Client: This site on Arabidopsis thaliana VIN3-like protein 2 mixes greasy helical side chains with many acidic ones and an occasional arginine. How does an antibody Fv cover the hydrophobic part without stranding charges?
The target sequence: GGTESGLEHCVKIIRQLECSGHIDKNFAQDFLTWYSLRATSQEIRVVKDFIDTFIDDPMALAEQLIDTFDDRVSIKR
The starting design: VH: EVQLQQSGAELVRPGASVKLSCTASGFTFTDSPMHWVKQRPEQGLEWIGRIRPRKGKTEYDPSFQGKATITADTSSNTAYLELSSLTSEDTAVYYCTRDQPLFPAGLDYWGQGTSVTVSS VL: DIQMTQSPASLSASVGETVTITCRASGNVRRLVAWYQQKQGKSPQLLVYNAKYLFDGVPSRFSGSGSGTQYSLKINSLQPEDFGSYYCQHNNDPPQYTFGGGTKLEVK

Predicted complex (target, then binder):
């Protein structure tokens, strides 16, 4: 299943993207609310691994996160 | 548990069309793109295309443009592959498979495959 | 347009050996590479995604690595159940998801 370290890691990176202006506050809040309350163990693991894949390119990471959630999944639930 | 159940084997004539189905369960159908993959006898895997069921957006390998049509029915959690103008080159096993949820992070669950045999 | 060139096309090895299979992408695929195993008569199974992450349940003797255009799958201490075919795939820059040509791993 999912882990606390995966959630904590994701929160830190998403907040860093928000602080640096790569994603806006509303997206960051909606993403983290979904991630902490609704994400399955597999989703938590995949998100962490995806974030880590792009960790050295925050602009690319932000673009991929936004495109993924705009096209695939509503995170506002 | 994630399951992808594919329709049964098809024996068809050249020039005909066939429509294969793949019914998904154990996950939110609109959260994962569904892919179709071709494997001819004793050959490797060929990506055909994918559908994003939430909006119905499709993408195809150029070699399957005009040959393959991918659709989805979100009310039945079923993806479809239609193959037109069949020839002997279309004789293959066809797999449906899904991306891991949310991100394109590998095709984690595969259907059992549907054998299509095109013979005169 | 990105092609995956997988090598070798076939490989003979004994149980207990360590083998490495490689894929070269014709352009940067940003570590969005997956590896699959297909045993005779079965559907493919995901082994590795995003170049280096093991899918749930995959034994730790499998490992993936690479970045940019060069990617590898390593199998340490081969077991009898590891013989079969292996495929790489990039899943970067839709609409092109391209499999490598495959590697048939046979017992020596």
């Amino acid at each position: 299943g999912g882990t606390e370290s995966g959630l904590e890691h994701c929160v830190k990176i998403i907040r860093q993207l928000e602080c640096s202006g790569h994603i806006d506050k509303n997206f960051a809040q909606d993403f983290l609310t979904w991630y902490s309350l609704r994400a399955t163990s597999q989703e938590i693991r995949v998100v962490k691994d995806f974030i880590d894949t792009f960790i050295d390119d925050p602009m690319a990471l932000a673009e991929q996160l936004i495109d993924t959630f705009d096209d695939r999944v509503s995170i506002k639930r | 548990e994630v399951q992808l159940q594919q329709s049964g084997a098809e024996l068809v004539r050249p020039g005909a069309s066939v429509k294969l189905s793949c019914t998904a369960s154990g996950f939110t159908f609109t959260d994962s793109p569904m892919h179709w993959v071709k494997q001819r006898p004793e050959q490797g895997l060929e990506w055909i295309g994918r559908i994003r069921p939430r909006k119905g957006k499709t993408e195809y390998d150029p070699s399957f443009q005009g040959k393959a049509t991918i659709t989805a029915d979100t009310s039945s959690n079923t993806a479809y592959l239609e193959l037109s103008s069949l020839t002997s080159e279309d004789t293959a096993v066809y797999y449906c498979t899904r991306d891991q949820p949310l991100f394109p992070a590998g095709l984690d669950y595969w259907g059992q495959g549907t054998s299509v045999t095109v013979s005169s | 347009d990105i092609q995956m060139t997988q090598s070798p096309a076939s490989l003979s090895a004994s149980v207990g050996e360590t083998v490495t299979i490689t894929c070269r992408a014709s352009g940067n695929v940003r570590r969005l590479v997956a590896w699959y195993q297909q045993k005779q008569g079965k559907s493919p199974q995901l082994l590795v995604y995003n170049a280096k992450y093991l899918f749930d349940g995959v034994p730790s003797r499998f490992s993936g690595s690479g970045s940019g255009t060069q990617y590898s799958l390593k199998i340490n201490s081969l077991q009898p159940e590891d013989f079969g075919s292996y495929y790489c795939q990039h899943n970067n820059d839709p609409p092109q998801y391209t499999f490598g040509g495959g590697t048939k791993l046979e017992v020596k």

Consultant: Every structure and outcome here is computed, and none is measured. Numbering runs sequentially along each chain. Antibody residues are marked heavy or light, and all others are the target's. At the start, heavy CDR3 lies against the helices, heavy CDR2 approaches the loop around Asp71, and the light chain covers Asp49 to Phe54. This design is the current lead.

Client: Do heavy Pro104→Gly and light Leu32→Pro weaken the interaction?

Consultant: Yes, the predicted interaction is far weaker. Heavy Pro104 only grazes Arg72 in the lead, while light Leu32 rests against Phe54. The variant has no reliable placement. Proline may cover that ring poorly and glycine may loosen CDR3, but their effects cannot be separated.

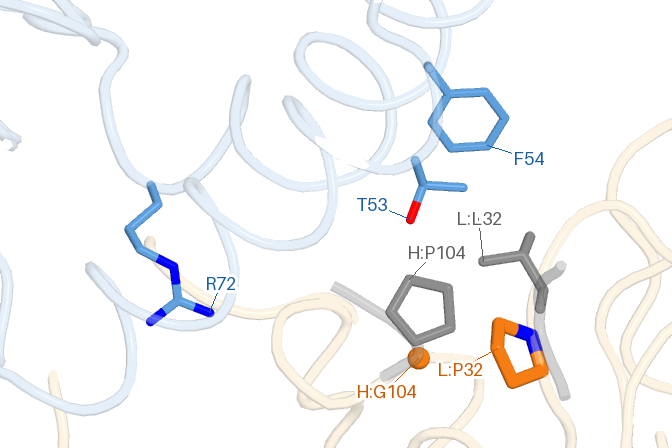
Light Leu32→Pro and heavy Pro104→Gly near Thr53, Phe54 and Arg72, with old side chains gray, new ones orange and target residues blue. The close-ups each come from a single predicted structure, whose polar contacts are dashed; the description keeps to bonds found in a majority of the models.

Client: Judge heavy Lys57→Asp, heavy Pro101→Val and light Tyr49→Ile: does binding drop?

Consultant: Yes, predicted binding drops sharply, and the docking becomes uncertain. Light Tyr49 hydrogen-bonds to Asp49, which an isoleucine side chain cannot do. Heavy Pro101 lies against Gln42 and Glu43, and heavy Lys57 brushes Asp71, where an aspartate might be repelled.

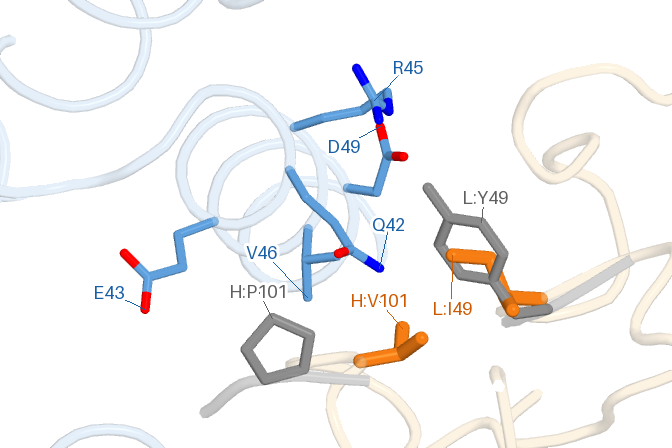
Light Tyr49→Ile and heavy Pro101→Val overlaid on the lead's pose, near Gln42, Glu43 and Asp49.

Client: Do light Arg30→Asn and Leu32→Phe strengthen or weaken the complex?

Consultant: They are predicted to weaken it greatly. Both original side chains lean on Phe54, and the new pair yields no trustworthy arrangement. Asparagine may be too short, or phenylalanine too bulky.

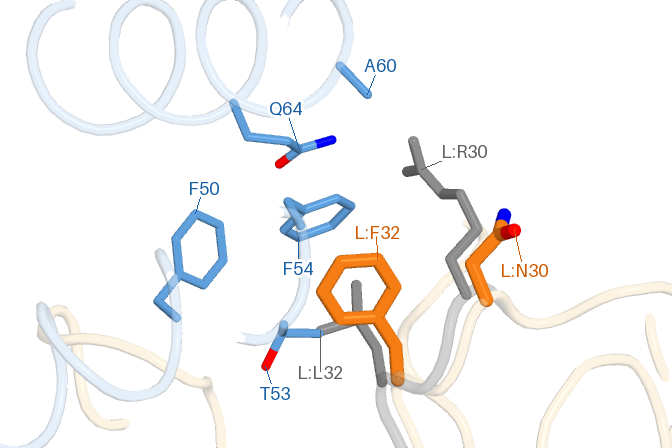
Light Arg30→Asn and Leu32→Phe overlaid on the lead's pose, near Phe50, Thr53 and Phe54.

Client: Would heavy Leu102→Tyr with Phe103→Tyr count as affinity-maturing?

Consultant: No, expected affinity erodes badly. Heavy Leu102 touches Trp34, Glu43 and Val73, while heavy Phe103 sits in a pocket of Val46, Val47, Phe50, Leu65, Thr68 and Phe69. The variant's position is unresolved, but burying a hydroxyl in that largely nonpolar pocket is plausibly costly.

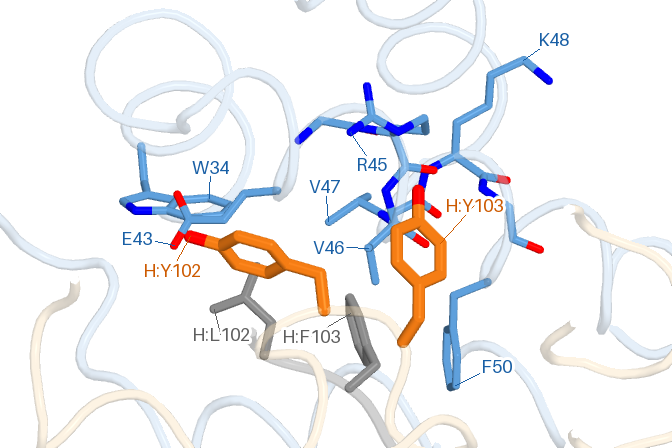
Heavy Leu102→Tyr and Phe103→Tyr overlaid on the lead's pose, near Trp34, Val46, Val47 and Phe50.

Client: Does binding survive heavy Arg54→Tyr, Asp99→Leu and Phe103→Arg, plus light Asp56→Tyr?

Consultant: No, modelled binding weakens severely, with no dependable pose. In the lead, heavy Arg54 contacts Ser74, while heavy Asp99 and light Asp56 only skim Arg72 and Arg45, respectively. Putting a charge in heavy Phe103's pocket is the obvious suspect, though it is not tested alone.

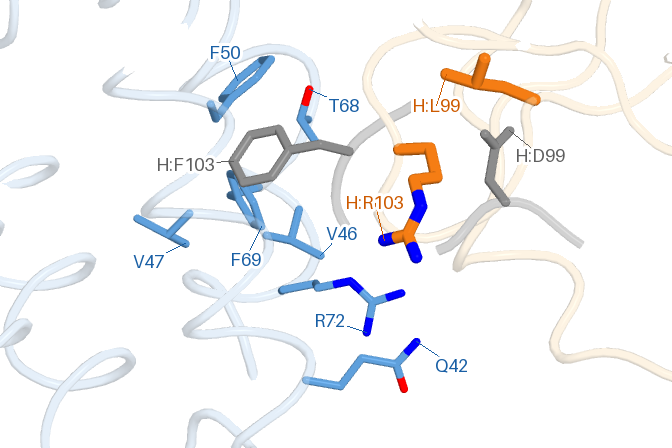
Heavy Phe103→Arg and Asp99→Leu near Val46, Phe50, Phe69 and Arg72.

Client: Do heavy Leu102→Asp and Pro104→Tyr weaken the interaction?

Consultant: Yes, by a wide margin in the prediction, and the new contacts are unclear. Aspartate replaces a leucine beside Trp34 and Glu43, where its charge may be unwelcome. Tyrosine adds bulk where proline scarcely reaches Arg72.

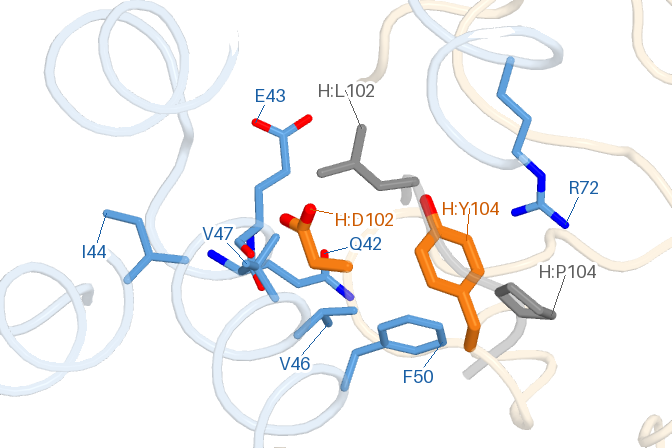
Heavy Leu102→Asp and Pro104→Tyr overlaid on the lead's pose, near Glu43, Val46 and Arg72.

Client: With heavy Phe103→Trp, heavy Pro104→Ile and light Asn50→Val, does binding drop?

Consultant: Yes, computed binding falls steeply, leaving no credible docking. Tryptophan may overfill heavy Phe103's pocket, and valine cannot keep light Asn50's hydrogen bond to Thr53. The part played by isoleucine, replacing a marginal contact with Arg72, is unknown.

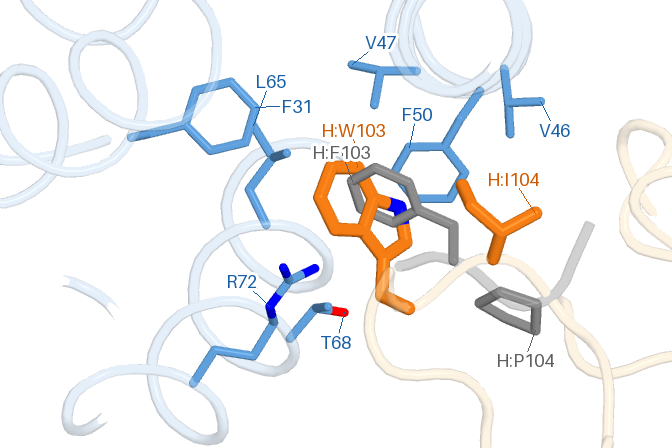
Heavy Phe103→Trp and Pro104→Ile near Phe31, Phe50, Leu65 and Arg72.

Client: Do heavy Lys55→His and Asp99→Glu strengthen or weaken the complex?

Consultant: They weaken the predicted complex, and its geometry is uncertain. Heavy Lys55 sits at the fringe of Asp70 and Asp71, and heavy Asp99 at the fringe of Arg72. Such faint contacts explain little, though losing a positive charge near acids may matter.

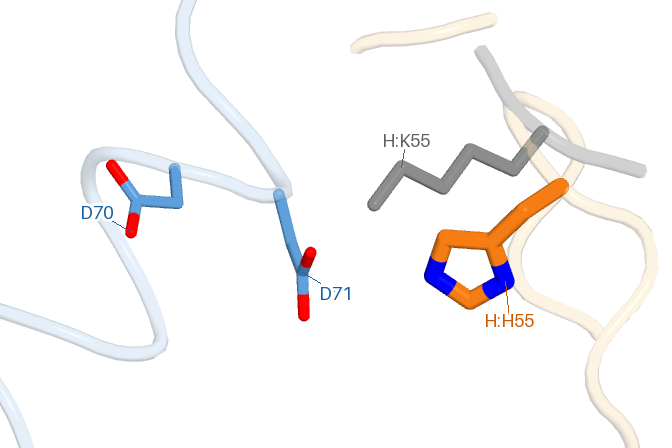
Heavy Lys55→His near Asp70 and Asp71.

Client: Would heavy Asp31→Trp with light Tyr53→Asn mature affinity?

Consultant: No, predicted affinity erodes substantially, without a settled pose. Removing heavy Asp31 should ease repulsion from Glu43, but tryptophan's bulk, or losing light Tyr53's contact with Asp49, may outweigh that.

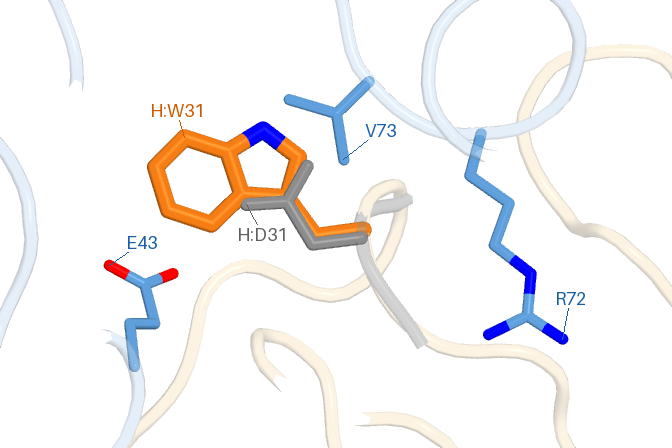
Heavy Asp31→Trp overlaid on the lead's pose, near Glu43, Arg72 and Val73.

Client: Does binding survive heavy Pro33→Tyr, Gln100→Ser and Leu102→Pro, plus light Tyr53→Lys?

Consultant: No, it is expected to weaken, and the variant cannot be placed reliably. Heavy Pro33 touches Arg72, heavy Gln100 hydrogen-bonds to Gln42, and light Tyr53 meets Asp49. Heavy Leu102's backbone bonds to Arg72, which proline might disturb. No single cause stands out.

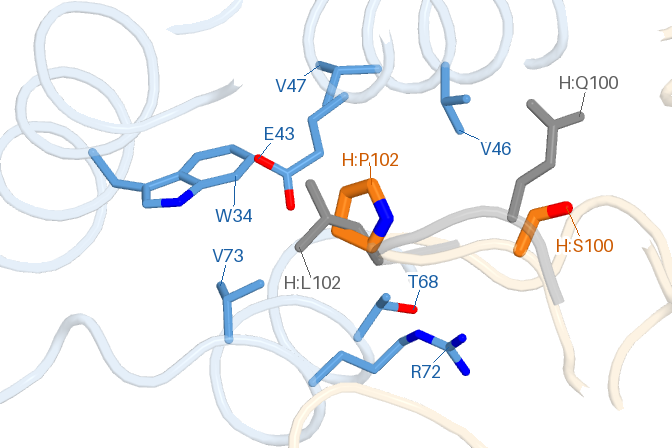
Heavy Leu102→Pro and Gln100→Ser near Trp34, Glu43, Val46 and Arg72.

Client: Do heavy Pro33→Phe and light Arg31→Asn weaken the interaction?

Consultant: Yes, the modelled interaction is much weaker and its arrangement doubtful. A ring replacing heavy Pro33 may crowd Arg72. Light Arg31 lies along Thr53 and hydrogen-bonds to its backbone, a reach asparagine may lack.

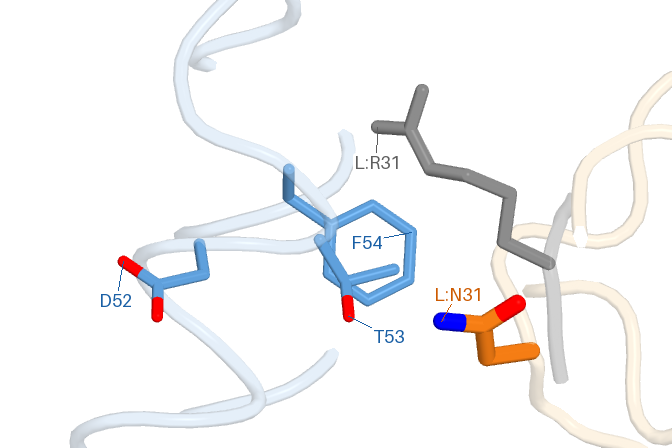
Light Arg31→Asn near Asp52, Thr53 and Phe54.

Client: Judge heavy Asp31→Phe with light Arg30→Trp: does binding drop?

Consultant: Yes, predicted binding drops a long way, with no convincing placement. Heavy Asp31 near Glu43 and light Arg30 against Phe54 both become aromatic. These positions may suit charged side chains better than rigid rings.

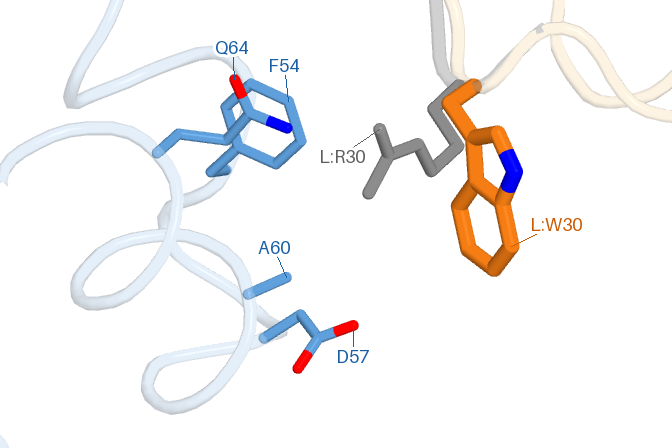
Light Arg30→Trp overlaid on the lead's pose, near Phe54, Asp57 and Gln64.

Client: Do heavy Leu102→Gly and Pro104→Leu strengthen or weaken the complex?

Consultant: They strengthen the predicted complex, making this the current lead. The pose shifts. Heavy Gly102 gives up leucine's contacts with Trp34, Glu43 and Val73 but bonds backbone to backbone with Arg72. Heavy Leu104 meets Val46, and its backbone also bonds to Arg72, where proline hardly reached.

Heavy Phe103 now touches Phe31 and Trp34 too, although light Arg31 and Tyr49 lose their hydrogen bonds. Together, the mutations may free the loop to seat the ring more fully.

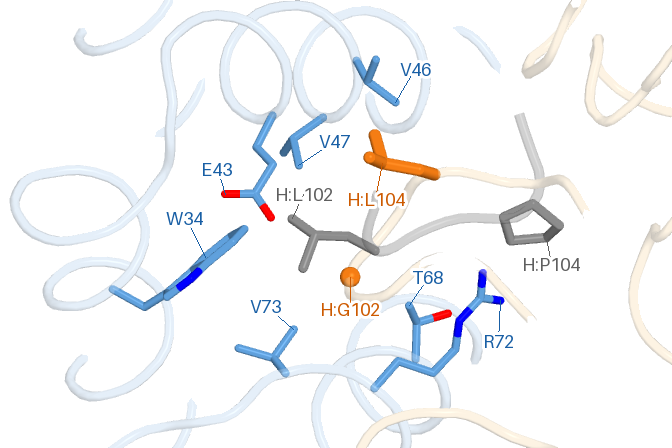
Heavy Leu102→Gly and Pro104→Leu near Trp34, Val46, Arg72 and Val73.

Client: Would heavy Arg52→Lys with light Asp93→Lys be affinity-maturing?

Consultant: Yes, predicted affinity improves, and both join the current lead. At heavy 52, arginine's salt bridge to Asp71 gives way to lysine's salt bridge and hydrogen bond with Asp67. Heavy Arg50 also pairs with Asp67. Light 93 loses a backbone hydrogen bond to Gln64, and its lysine merely brushes Asp57 and Ala60. Better charge matching with this acidic surface is a plausible explanation.

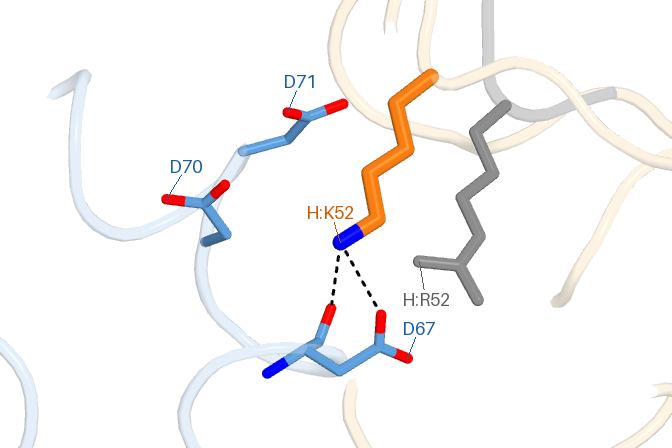
Heavy Arg52→Lys near Asp67, Asp70 and Asp71.

Client: Does binding survive heavy Pro101→Asp and light Lys52→His intact?

Consultant: No, computed binding weakens greatly, so the lead stays. Heavy Pro101 only grazes Arg72, whereas aspartate brings negative charge close to Glu43. Light Lys52 has a salt bridge to Asp49, which histidine scarcely reaches. Both changes probably worsen the charge match.

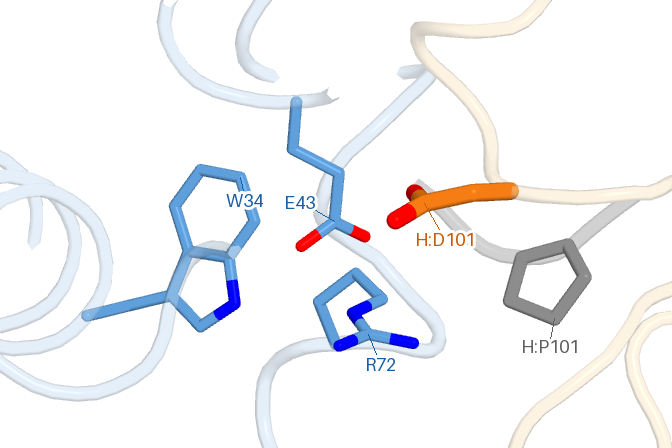
Heavy Pro101→Asp near Trp34, Glu43 and Arg72.

Client: Do heavy Ala105→Arg and light Arg31→Lys, Lys93→Leu and Gln96→Pro weaken the interaction?

Consultant: No, the predicted interaction tightens, and all four enter the current lead. Heavy Ala105 has no consistent contact, but arginine reaches Phe50 and hydrogen-bonds to Gln64 and Thr68, despite approaching the like-charged Arg72. Light Leu93 rests against Gln64 and Asp67, where lysine contributed little. Light Lys31 loosens the contact with Thr53, and light 96 stays clear of the target. The added coverage may account for the gain.

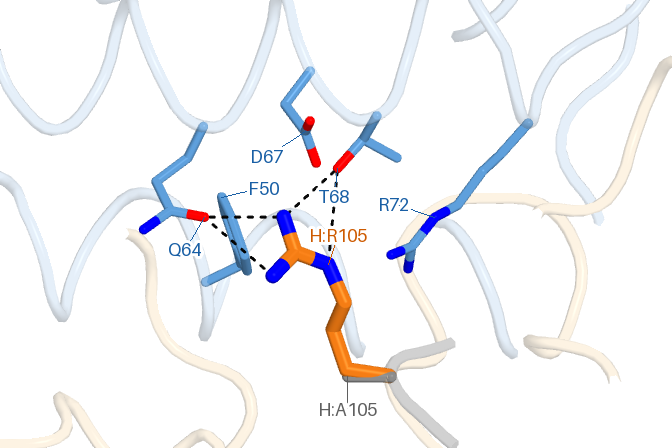
Heavy Ala105→Arg near Phe50, Gln64, Thr68 and Arg72.

Client: Judge heavy Asp31→Glu, heavy Arg105→Pro and light Asn50→Leu: does binding drop?

Consultant: No, predicted binding climbs, and these carry forward. Heavy Glu31 lies against Arg72 and Ser74, which aspartate only skimmed. Light Leu50 covers Val46, Asp49 and Phe50, where asparagine just brushed Val46. Heavy Pro105 surrenders arginine's hydrogen bonds but removes its charge from beside Arg72. Better packing and less repulsion may together repay that loss.

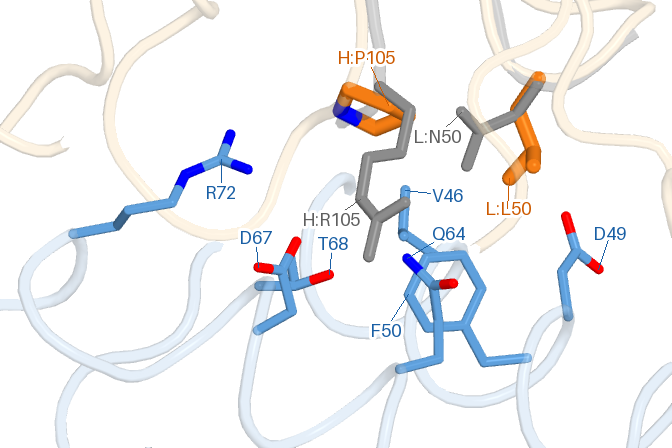
Heavy Arg105→Pro and light Asn50→Leu near Val46, Asp49, Phe50 and Arg72.

Client: Which design is best overall?

Consultant: That last one, which is predicted to bind far better than the start and has a confidently modelled interface. It carries heavy Glu31, Lys52, Gly102, Leu104 and Pro105, and light Lys31, Leu50, Leu93 and Pro96.
Its sequence: VH: EVQLQQSGAELVRPGASVKLSCTASGFTFTESPMHWVKQRPEQGLEWIGRIKPRKGKTEYDPSFQGKATITADTSSNTAYLELSSLTSEDTAVYYCTRDQPGFLPGLDYWGQGTSVTVSS VL: DIQMTQSPASLSASVGETVTITCRASGNVRKLVAWYQQKQGKSPQLLVYLAKYLFDGVPSRFSGSGSGTQYSLKINSLQPEDFGSYYCQHNNLPPPYTFGGGTKLEVK

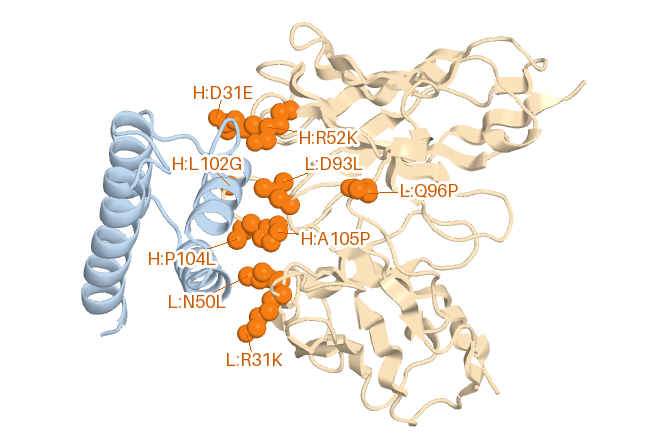
The final complex, with the target pale blue, the binder pale orange and side chains that differ from the start as orange spheres.

Client: So what does this target want from a binder?

Consultant: The predictions favor phenylalanine at heavy 103, filling the pocket lined by Phe31, Trp34, Phe50 and Phe69. They favor glycine at heavy 102 together with leucine at heavy 104, and CDR3 backbone hydrogen bonds to Arg72. Leucines at light 32, 50 and 93 extend the cover across the helices.

Around that core, they favor positive side chains facing acids: heavy Arg50 and Lys52 at Asp67, heavy Arg54 at Asp71, and light Arg30 at Asp56. Light Tyr49 and Tyr53 supply hydrogen bonds to Gln42 and Asp49, and heavy Glu31 and Pro33 meet Arg72.

They disfavor designs with tyrosine, tryptophan or arginine at heavy 103, aromatics at heavy 31 or 33, new acids beside Glu43, or a lost salt bridge to Asp49. Every mutation comes with others, so these preferences are inferred from combinations.